# Fitting an antibody to a bacterial nucleotidyl transferase domain

The surface this antibody covers mixes aromatic side chains with exposed backbone, spread over a strand, a glycine-rich loop and neighboring helices. It belongs to a bacterial polymerase nucleotidyl transferase domain-containing protein.

Target sequence: MGLPAFNADGDLPPGVYLVTLADALARFGRGSAQRQVVAGRLARIHGLAASTGRLARFVVFGSFVTAKPDPRDVDVVLLMDDGFDVTATADDVAAVFDHAEADARLGASVFWATRSGAFGGEQAMIEYWQTRRDGRLRGILEIVPEQS

Starting antibody Fv: VH: QVQLVQSGAEVKKPGASVKVSCKASGYTSDRYVISWVRQAPGQGIEWMGWILFDIGKANYAQKVQGRVTMTTDRSTSTAYMDLRSLRSDDTAVYYCAREAPYEGLLSDDSGREFVWGQGTTVTVSS VL: DVVMTQSPLSLPVTLGQPASISCRSSQSLLDGNSNTYLNWFQQRPGQSPRRLIYKVSNRASGVPDRFSGSGSGTDFTLKISRVEAEDVGFYYCMQRTEDSFTFGGGTKVEIK

Predicted complex (target, then binder):
Amino acid sequence: MGLPAFNADGDLPPGVYLVTLADALARFGRGSAQRQVVAGRLARIHGLAASTGRLARFVVFGSFVTAKPDPRDVDVVLLMDDGFDVTATADDVAAVFDHAEADARLGASVFWATRSGAFGGEQAMIEYWQTRRDGRLRGILEIVPEQS
Amino acid sequence: QVQLVQSGAEVKKPGASVKVSCKASGYTSDRYVISWVRQAPGQGIEWMGWILFDIGKANYAQKVQGRVTMTTDRSTSTAYMDLRSLRSDDTAVYYCAREAPYEGLLSDDSGREFVWGQGTTVTVSS
Amino acid sequence: DVVMTQSPLSLPVTLGQPASISCRSSQSLLDGNSNTYLNWFQQRPGQSPRRLIYKVSNRASGVPDRFSGSGSGTDFTLKISRVEAEDVGFYYCMQRTEDSFTFGGGTKVEIK
């Protein structure tokens, strides 16, 4: 409900849209069997990342958050609290933070940094992922907790 | 076979400009940062700026702000550094270097390495 | 702005003996908690620099185990446990902030 219509290119208009996981899945996890599969992957990745207790920001970009009928995978960028140590995590959680493992085992394209390690700072990180490879801007999602 | 190959040596007069190229090969991703540094004869290493290769966003060191422009050409996998209004104290070896901007990016041998080009000597003399 | 100060500027060494290089920052590098982006580079005569150490103490791929890094806050050290002839050259520390790089002034290592 708080998300705008897709623009003429099939993207969300430029911006970072704060949504709950449930709202993101309701908007983008329907419409095809493929979207339901990818939605399941998103929910799993979010659950594993959140289980660390160190997840600061969770951003979804790429074809899943567009009008594309059958996106192949889910694209996320994770910002972890400083002090997060991936080597101290269980194997299935650690797979989220290894790009090749996440692709092979979880069907997801995952990028991550700690807050202080984000190249150019958090603002530049967000702007980077809003930028398509052809240079045009697009809308992306940030998954936030449910309000209590 | 990840490498950065830079353009050849340049001799310039004060007031001229120079454009140094840095061609990447052996990489499967364009999600990386190119940093430019220089080393004057007998001196240490001075950072000049960086550029995000795939989107062309640059950030320049204060000392060279206004005289330098960094660009990329994704079709040729080449980064450029253009330094204008040259002075004799711009005489240096100029290097490009590559690193990944974020953790967890695809690991080839250069995914986490700070890979350097071979250097380009620029001499500014009257 | 962070200033990185290396000492000594010149370090004559004897083959097979240990060597130690200090790098001090003008500000604590513990900002953002435990993620210190301090690197050490080696530049052999006539060559491009190469990274030896990243994030204070991690050896880069292919770097011999005689090289080690340590430190925190403002004080960092590169150690060579047993100097070899091929270790001659310049050594630089470098820190990365979120949007800039700062190098130390360098330390020349030479065999006496």

All structures and binding effects here are computed predictions, not laboratory measurements. Antibody residues are labeled HC (heavy chain) or LC (light chain) and numbered sequentially along each chain; unlabeled residues are the target's. Each variant is compared with the template, the best design so far.

## The surface around Tyr128

The first variant changes HC Arg31 to Phe and HC Gly104 to Leu. The arginine, in CDR-H1, rests against Phe111 and Trp129 and hydrogen-bonds to Tyr128, while the CDR-H3 glycine shares a backbone hydrogen bond with His99. This variant is a drop, predicted to bind far worse. No reliable binding geometry emerges. Leucine may strain a turn that needs glycine, but either mutation could be responsible.

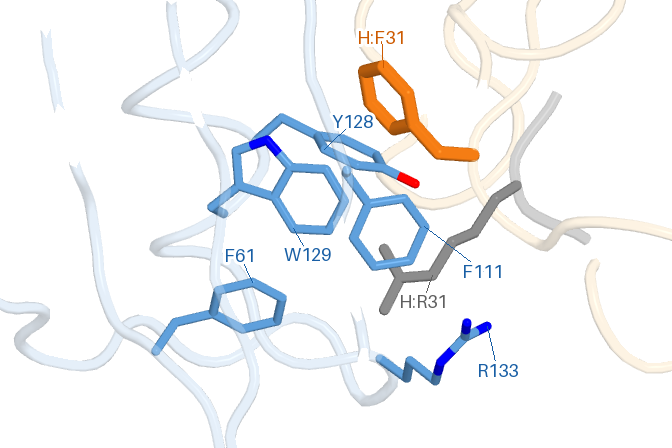
HC Arg31 to Phe, overlaid on the template's pose near Phe111, Tyr128 and Trp129, with the old side chain gray, the new one orange and target residues blue. Only one of the repeated predictions is pictured each time, with dashes for its possible hydrogen bonds; only those that persist from model to model count as bonds in the text.

Next is HC Asp54 to Tyr, in CDR-H2, where the aspartate touches and hydrogen-bonds to Tyr128. Swap in tyrosine and the predicted binding is stronger. The ring lies against Tyr128, Thr131 and Arg133, and the residue hydrogen-bonds to the backbone from Thr131 to Arg133. That reach probably outweighs the loss of a salt bridge between HC Lys57 and Glu127. This becomes the template.

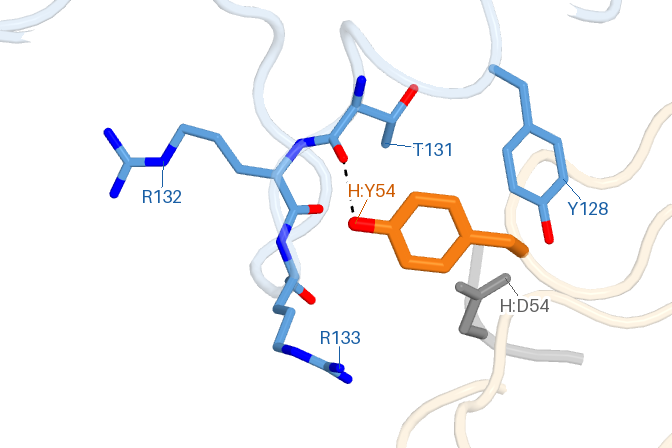
HC Asp54 to Tyr beside Tyr128, Thr131, Arg132 and Arg133.

HC Arg31 to Phe now comes alone. In this template, the arginine touches Tyr128 and Trp129, hydrogen-bonds to the backbone of Tyr128 and Thr131, and sits near the like-charged Arg138. The consequence for complex formation is a predicted loss. Phenylalanine touches only Tyr128, suggesting that a rigid ring replaces the flexible, polar arginine poorly.

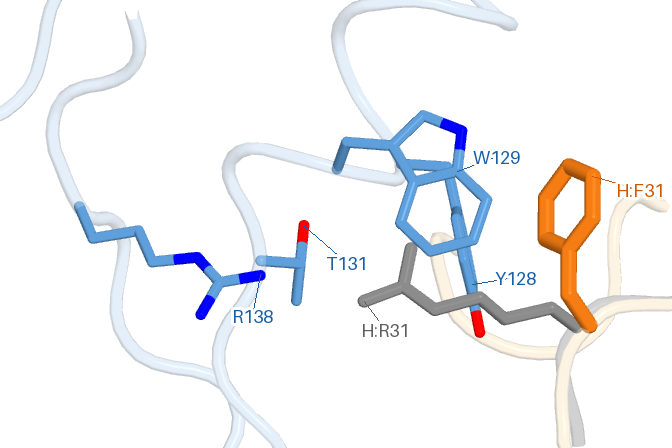
HC Arg31 to Phe with Tyr128, Trp129, Thr131 and Arg138.

HC Ile55 to Gly removes a CDR-H2 side chain that leans on Tyr128. The variant is predicted to bind worse and is dropped. Glycine makes no lasting contact, and neighboring HC Tyr54 loses its hydrogen bonds to Arg132 and Arg133. The isoleucine may help hold that tyrosine in place.

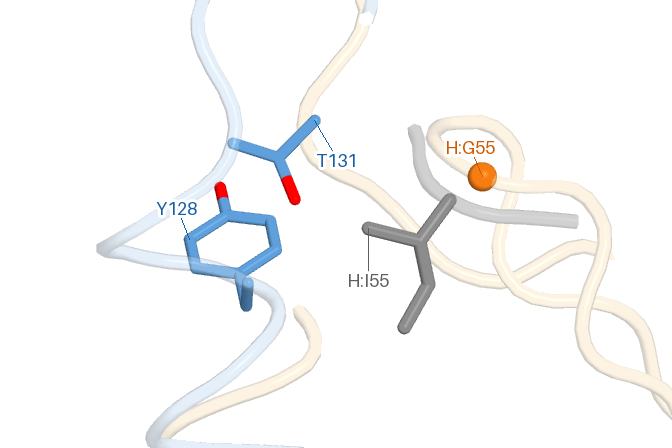
HC Ile55 to Gly near Tyr128 and Thr131.

## Phe119 and its surroundings

HC Val33 to Tyr is paired with LC Phe101 to Thr. The original residues, in CDR-H1 and CDR-L3, both press against Phe119. Swap these in and the antibody is expected to bind far more weakly. The model cannot place it with confidence. Enlarging one wall of the pocket while shrinking another plausibly spoils the fit.

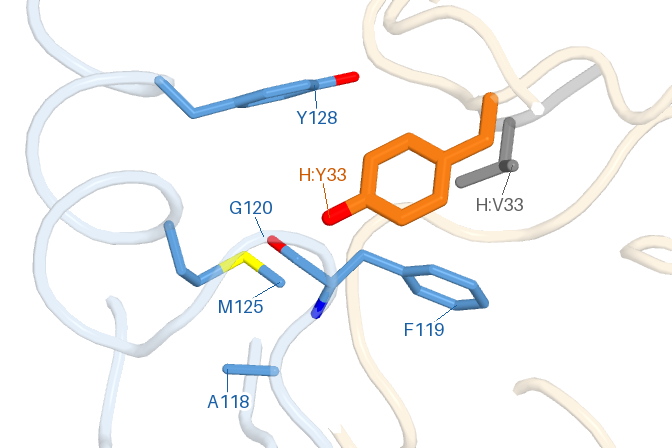
HC Val33 to Tyr, overlaid on the template's pose near Phe119, Met125 and Tyr128.

The next variant changes HC Tyr102 to Phe and LC Glu98 to Thr. The CDR-H3 tyrosine touches Phe111 and Trp129, and the CDR-L3 glutamate shares a backbone hydrogen bond with Gly120. For complex formation, this is a predicted gain. HC Phe102 keeps its partners and adds Trp112, Met125 and Tyr128, while LC Thr98 keeps the backbone bond and nestles against Ser116, Ala118 and Gly121. A plain ring may suit the hydrophobic patch, and a compact side chain the loop, though their contributions cannot be separated. Both enter the template.

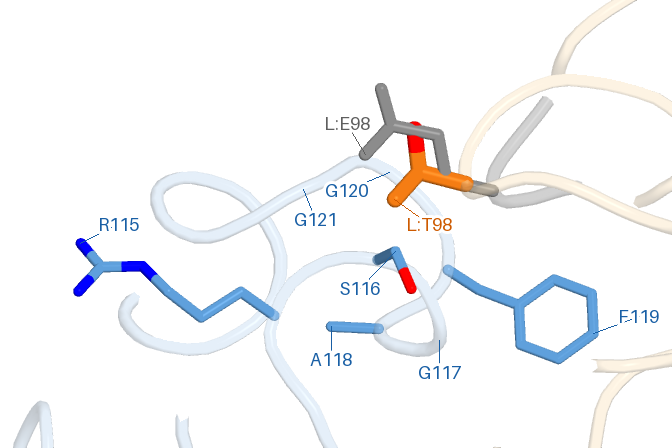
LC Glu98 to Thr along the target stretch from Arg115 to Gly121.

Within CDR-L3 come LC Arg96 to Thr and LC Thr98 to Leu. The arginine hydrogen-bonds to the Gly117 backbone and flanks Phe119; the threonine sits against Ser116, Ala118 and Gly121. This variant is a drop, with far worse predicted binding. Its placement is uncertain. Threonine is probably too short to do the arginine's job, and leucine may crowd the loop.

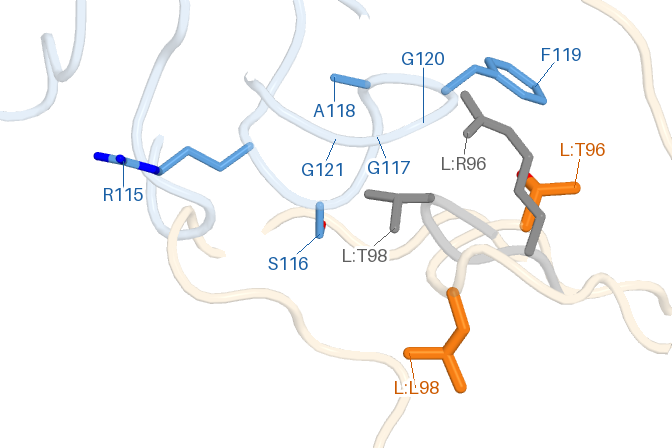
LC Arg96 to Thr and LC Thr98 to Leu, overlaid on the template's pose beside Arg115 through Gly121.

LC Asp99 to Ser alters a CDR-L3 residue with no persistent target contact. Put serine here and the predicted binding is far weaker. Serine makes no steady contact either, and HC Phe102 loses touch with Tyr128. The contacts do not explain so large an effect.

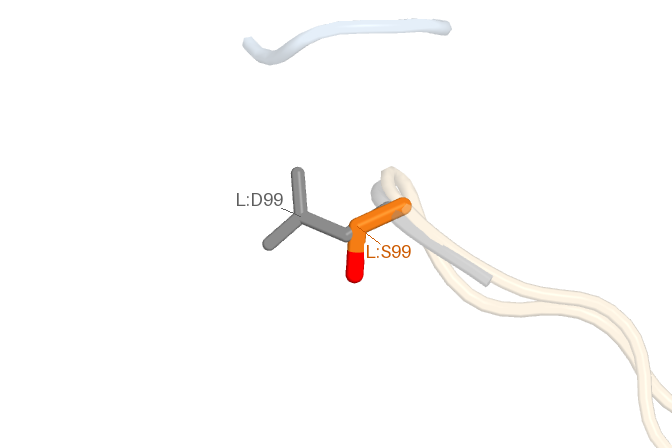
LC Asp99 to Ser, with no target residue close enough to show.

HC Glu99 to Leu replaces a CDR-H3 residue lying against Phe119. The predicted consequence is a loss in binding. Leucine touches the same ring and adds no partner, so the contacts offer no clear reason.

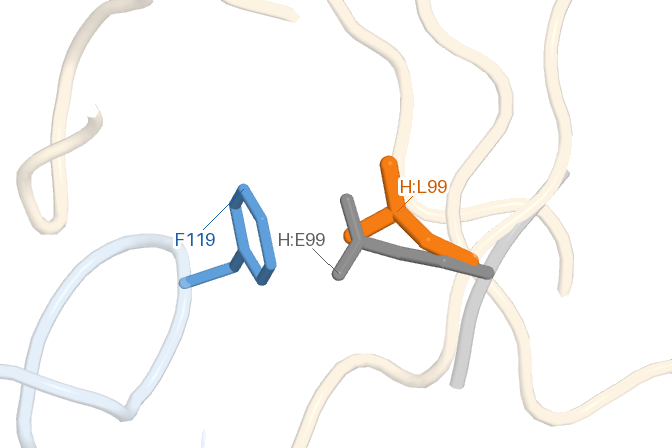
HC Glu99 to Leu next to Phe119.

LC Asp31 to His comes with LC Thr98 to Gln. The CDR-L1 aspartate only grazes Asp82 and Gly83, while the threonine fits against the loop around Gly120. The pair is predicted to bind far worse and is dropped. No dependable complex is modelled. Glutamine may be too long for the loop, but the histidine could equally be at fault.

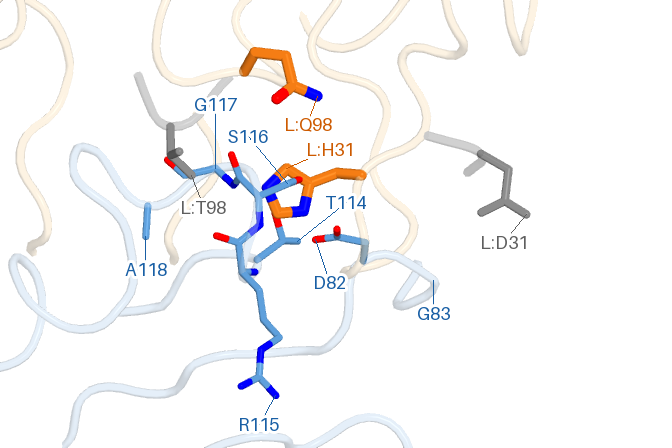
LC Asp31 to His and LC Thr98 to Gln, overlaid on the template's pose near Asp82, Gly83 and Thr114 through Ala118.

## The Phe111 strand and the adjoining helix

HC Leu105 to Ile reshapes a CDR-H3 side chain that touches Phe111. With isoleucine, the antibody ends up a weaker predicted binder. The Phe111 contact survives, so the cause is unclear; branching nearer the backbone may suit this loop less well.

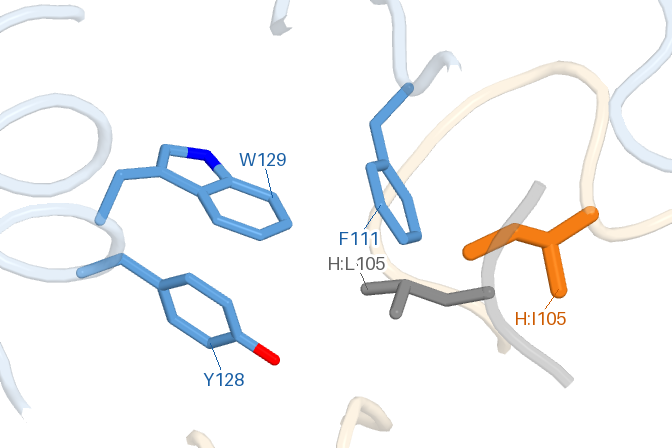
HC Leu105 to Ile near Phe111, Tyr128 and Trp129.

Also in CDR-H3 are HC Glu99 to Asp and HC Glu103 to Met. The first glutamate touches Phe119; the second lies against Trp112 and pairs with its backbone. The effect on complex formation is a large predicted loss. The model finds no convincing arrangement. Methionine could in principle keep the backbone bond, so side-chain length or charge at either site may matter.

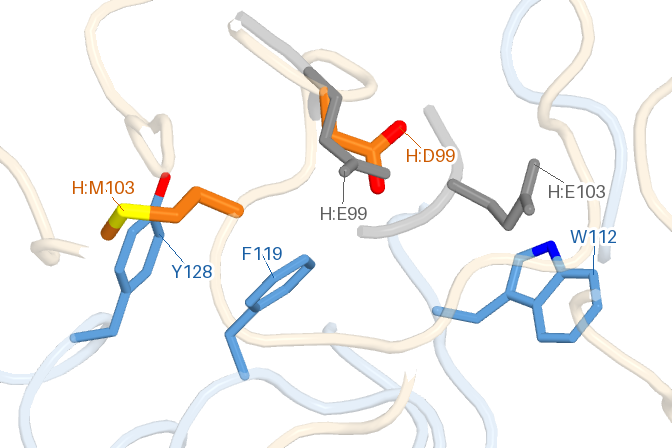
HC Glu99 to Asp and HC Glu103 to Met, overlaid on the template's pose with Trp112, Phe119 and Tyr128.

HC Arg31 to Tyr is combined with HC Tyr54 to Glu. Here the arginine touches Tyr128 and Trp129, and the tyrosine bonds to the backbone from Thr131 to Arg133. This variant is a drop, expected to bind worse. HC Tyr31 adds Phe111, but HC Glu54 retains only its Tyr128 contact. The lost backbone bonds are a likely cause, though the ring at HC 31 may contribute.

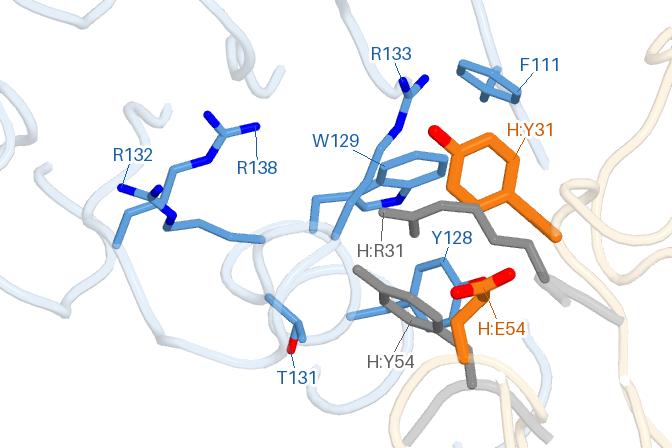
HC Arg31 to Tyr and HC Tyr54 to Glu with Phe111, Tyr128, Trp129 and Thr131 through Arg133.

## CDR-H3 and CDR-L1, from Phe119 to Asp82

HC Glu99 to Leu returns alongside LC Leu29 to Arg. The glutamate touches Phe119, while the CDR-L1 leucine has no steady target partner. Swap in both and the antibody is a stronger predicted binder. HC Leu99 still meets Phe119, and LC Arg29 makes no lasting contact. Elsewhere, HC Leu52 reaches Tyr128 and LC Asn33 reaches Asp82. Since HC Leu99 alone was unfavorable, the arginine appears to make the difference, perhaps by shifting CDR-L1 or complementing the acidic loop around Asp82. It may depend on its partner, and both join the template.

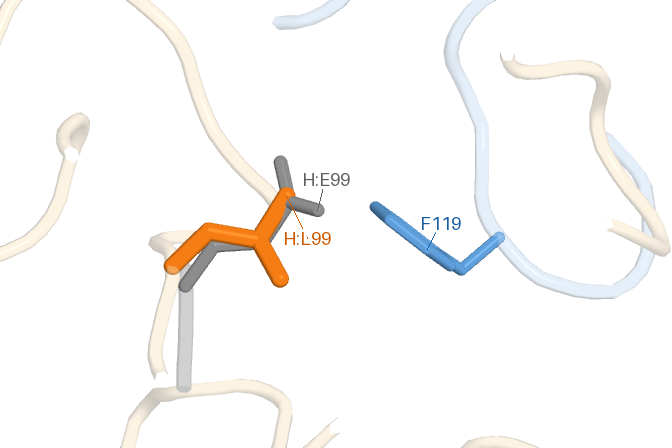
HC Glu99 to Leu beside Phe119.

HC Leu105 to Lys is paired with LC Tyr37 to Leu. The leucine now touches His99, and the CDR-L1 tyrosine hydrogen-bonds to Thr114 and rests on Gly117. The predicted consequence is essentially no difference, so the template stays. HC Lys105 takes over the His99 backbone bond from HC Gly104, LC Leu37 only brushes Ser116 and Gly117, and LC Asn35 replaces LC Asn33 against Asp82. These exchanges may roughly cancel.

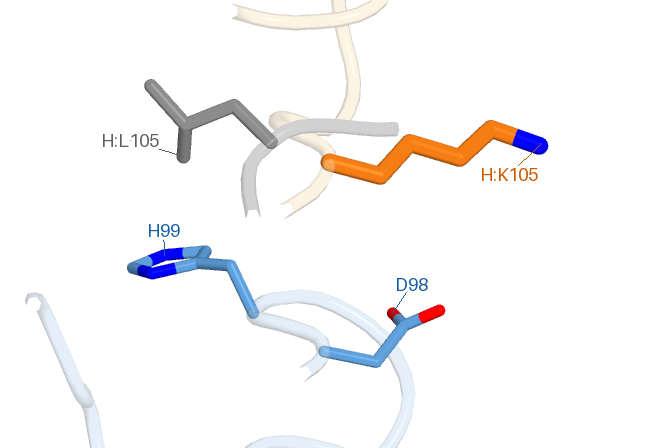
HC Leu105 to Lys near Asp98 and His99.

## What this target wants

The best design carries HC Asp54 to Tyr, HC Glu99 to Leu, HC Tyr102 to Phe, LC Leu29 to Arg and LC Glu98 to Thr. It is predicted to bind far better than the starting antibody, with a confidently modelled interface.

Final sequence: VH: QVQLVQSGAEVKKPGASVKVSCKASGYTSDRYVISWVRQAPGQGIEWMGWILFYIGKANYAQKVQGRVTMTTDRSTSTAYMDLRSLRSDDTAVYYCARLAPFEGLLSDDSGREFVWGQGTTVTVSS VL: DVVMTQSPLSLPVTLGQPASISCRSSQSRLDGNSNTYLNWFQQRPGQSPRRLIYKVSNRASGVPDRFSGSGSGTDFTLKISRVEAEDVGFYYCMQRTTDSFTFGGGTKVEIK

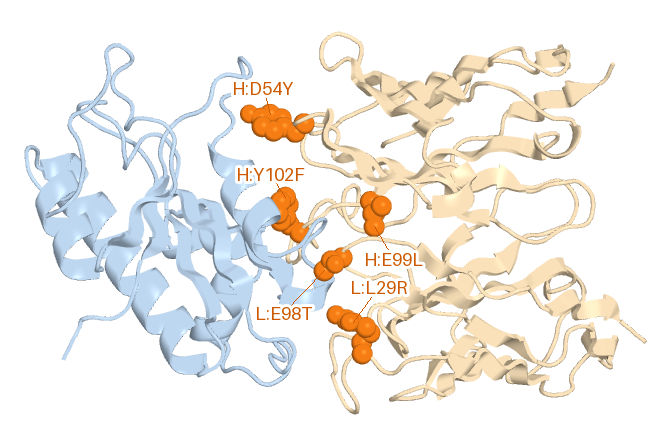
The final complex, with the target pale blue, the antibody pale orange and changed side chains as orange spheres.

The predictions favor enclosing Phe119 with HC Val33, HC Trp50, HC Leu99, HC Pro101, LC Arg96 and LC Phe101. Around Tyr128, they favor a tyrosine at HC 54 that reaches exposed backbone, a supporting isoleucine at HC 55 and a flexible arginine at HC 31. On evidence from paired mutations, they also favor a hydrophobic ring at HC 102, a compact residue at LC 98, and arginine at LC 29 together with leucine at HC 99.

They argue for keeping the backbone bonds to Trp112, His99, Gly117 and Gly120. They disfavor rings at HC 31, acids at HC 54, isoleucine at HC 105 and, more tentatively, larger side chains at LC 98. Even residues without a steady target contact deserve care: replacing LC Asp99 with serine is enough to cause a large predicted loss.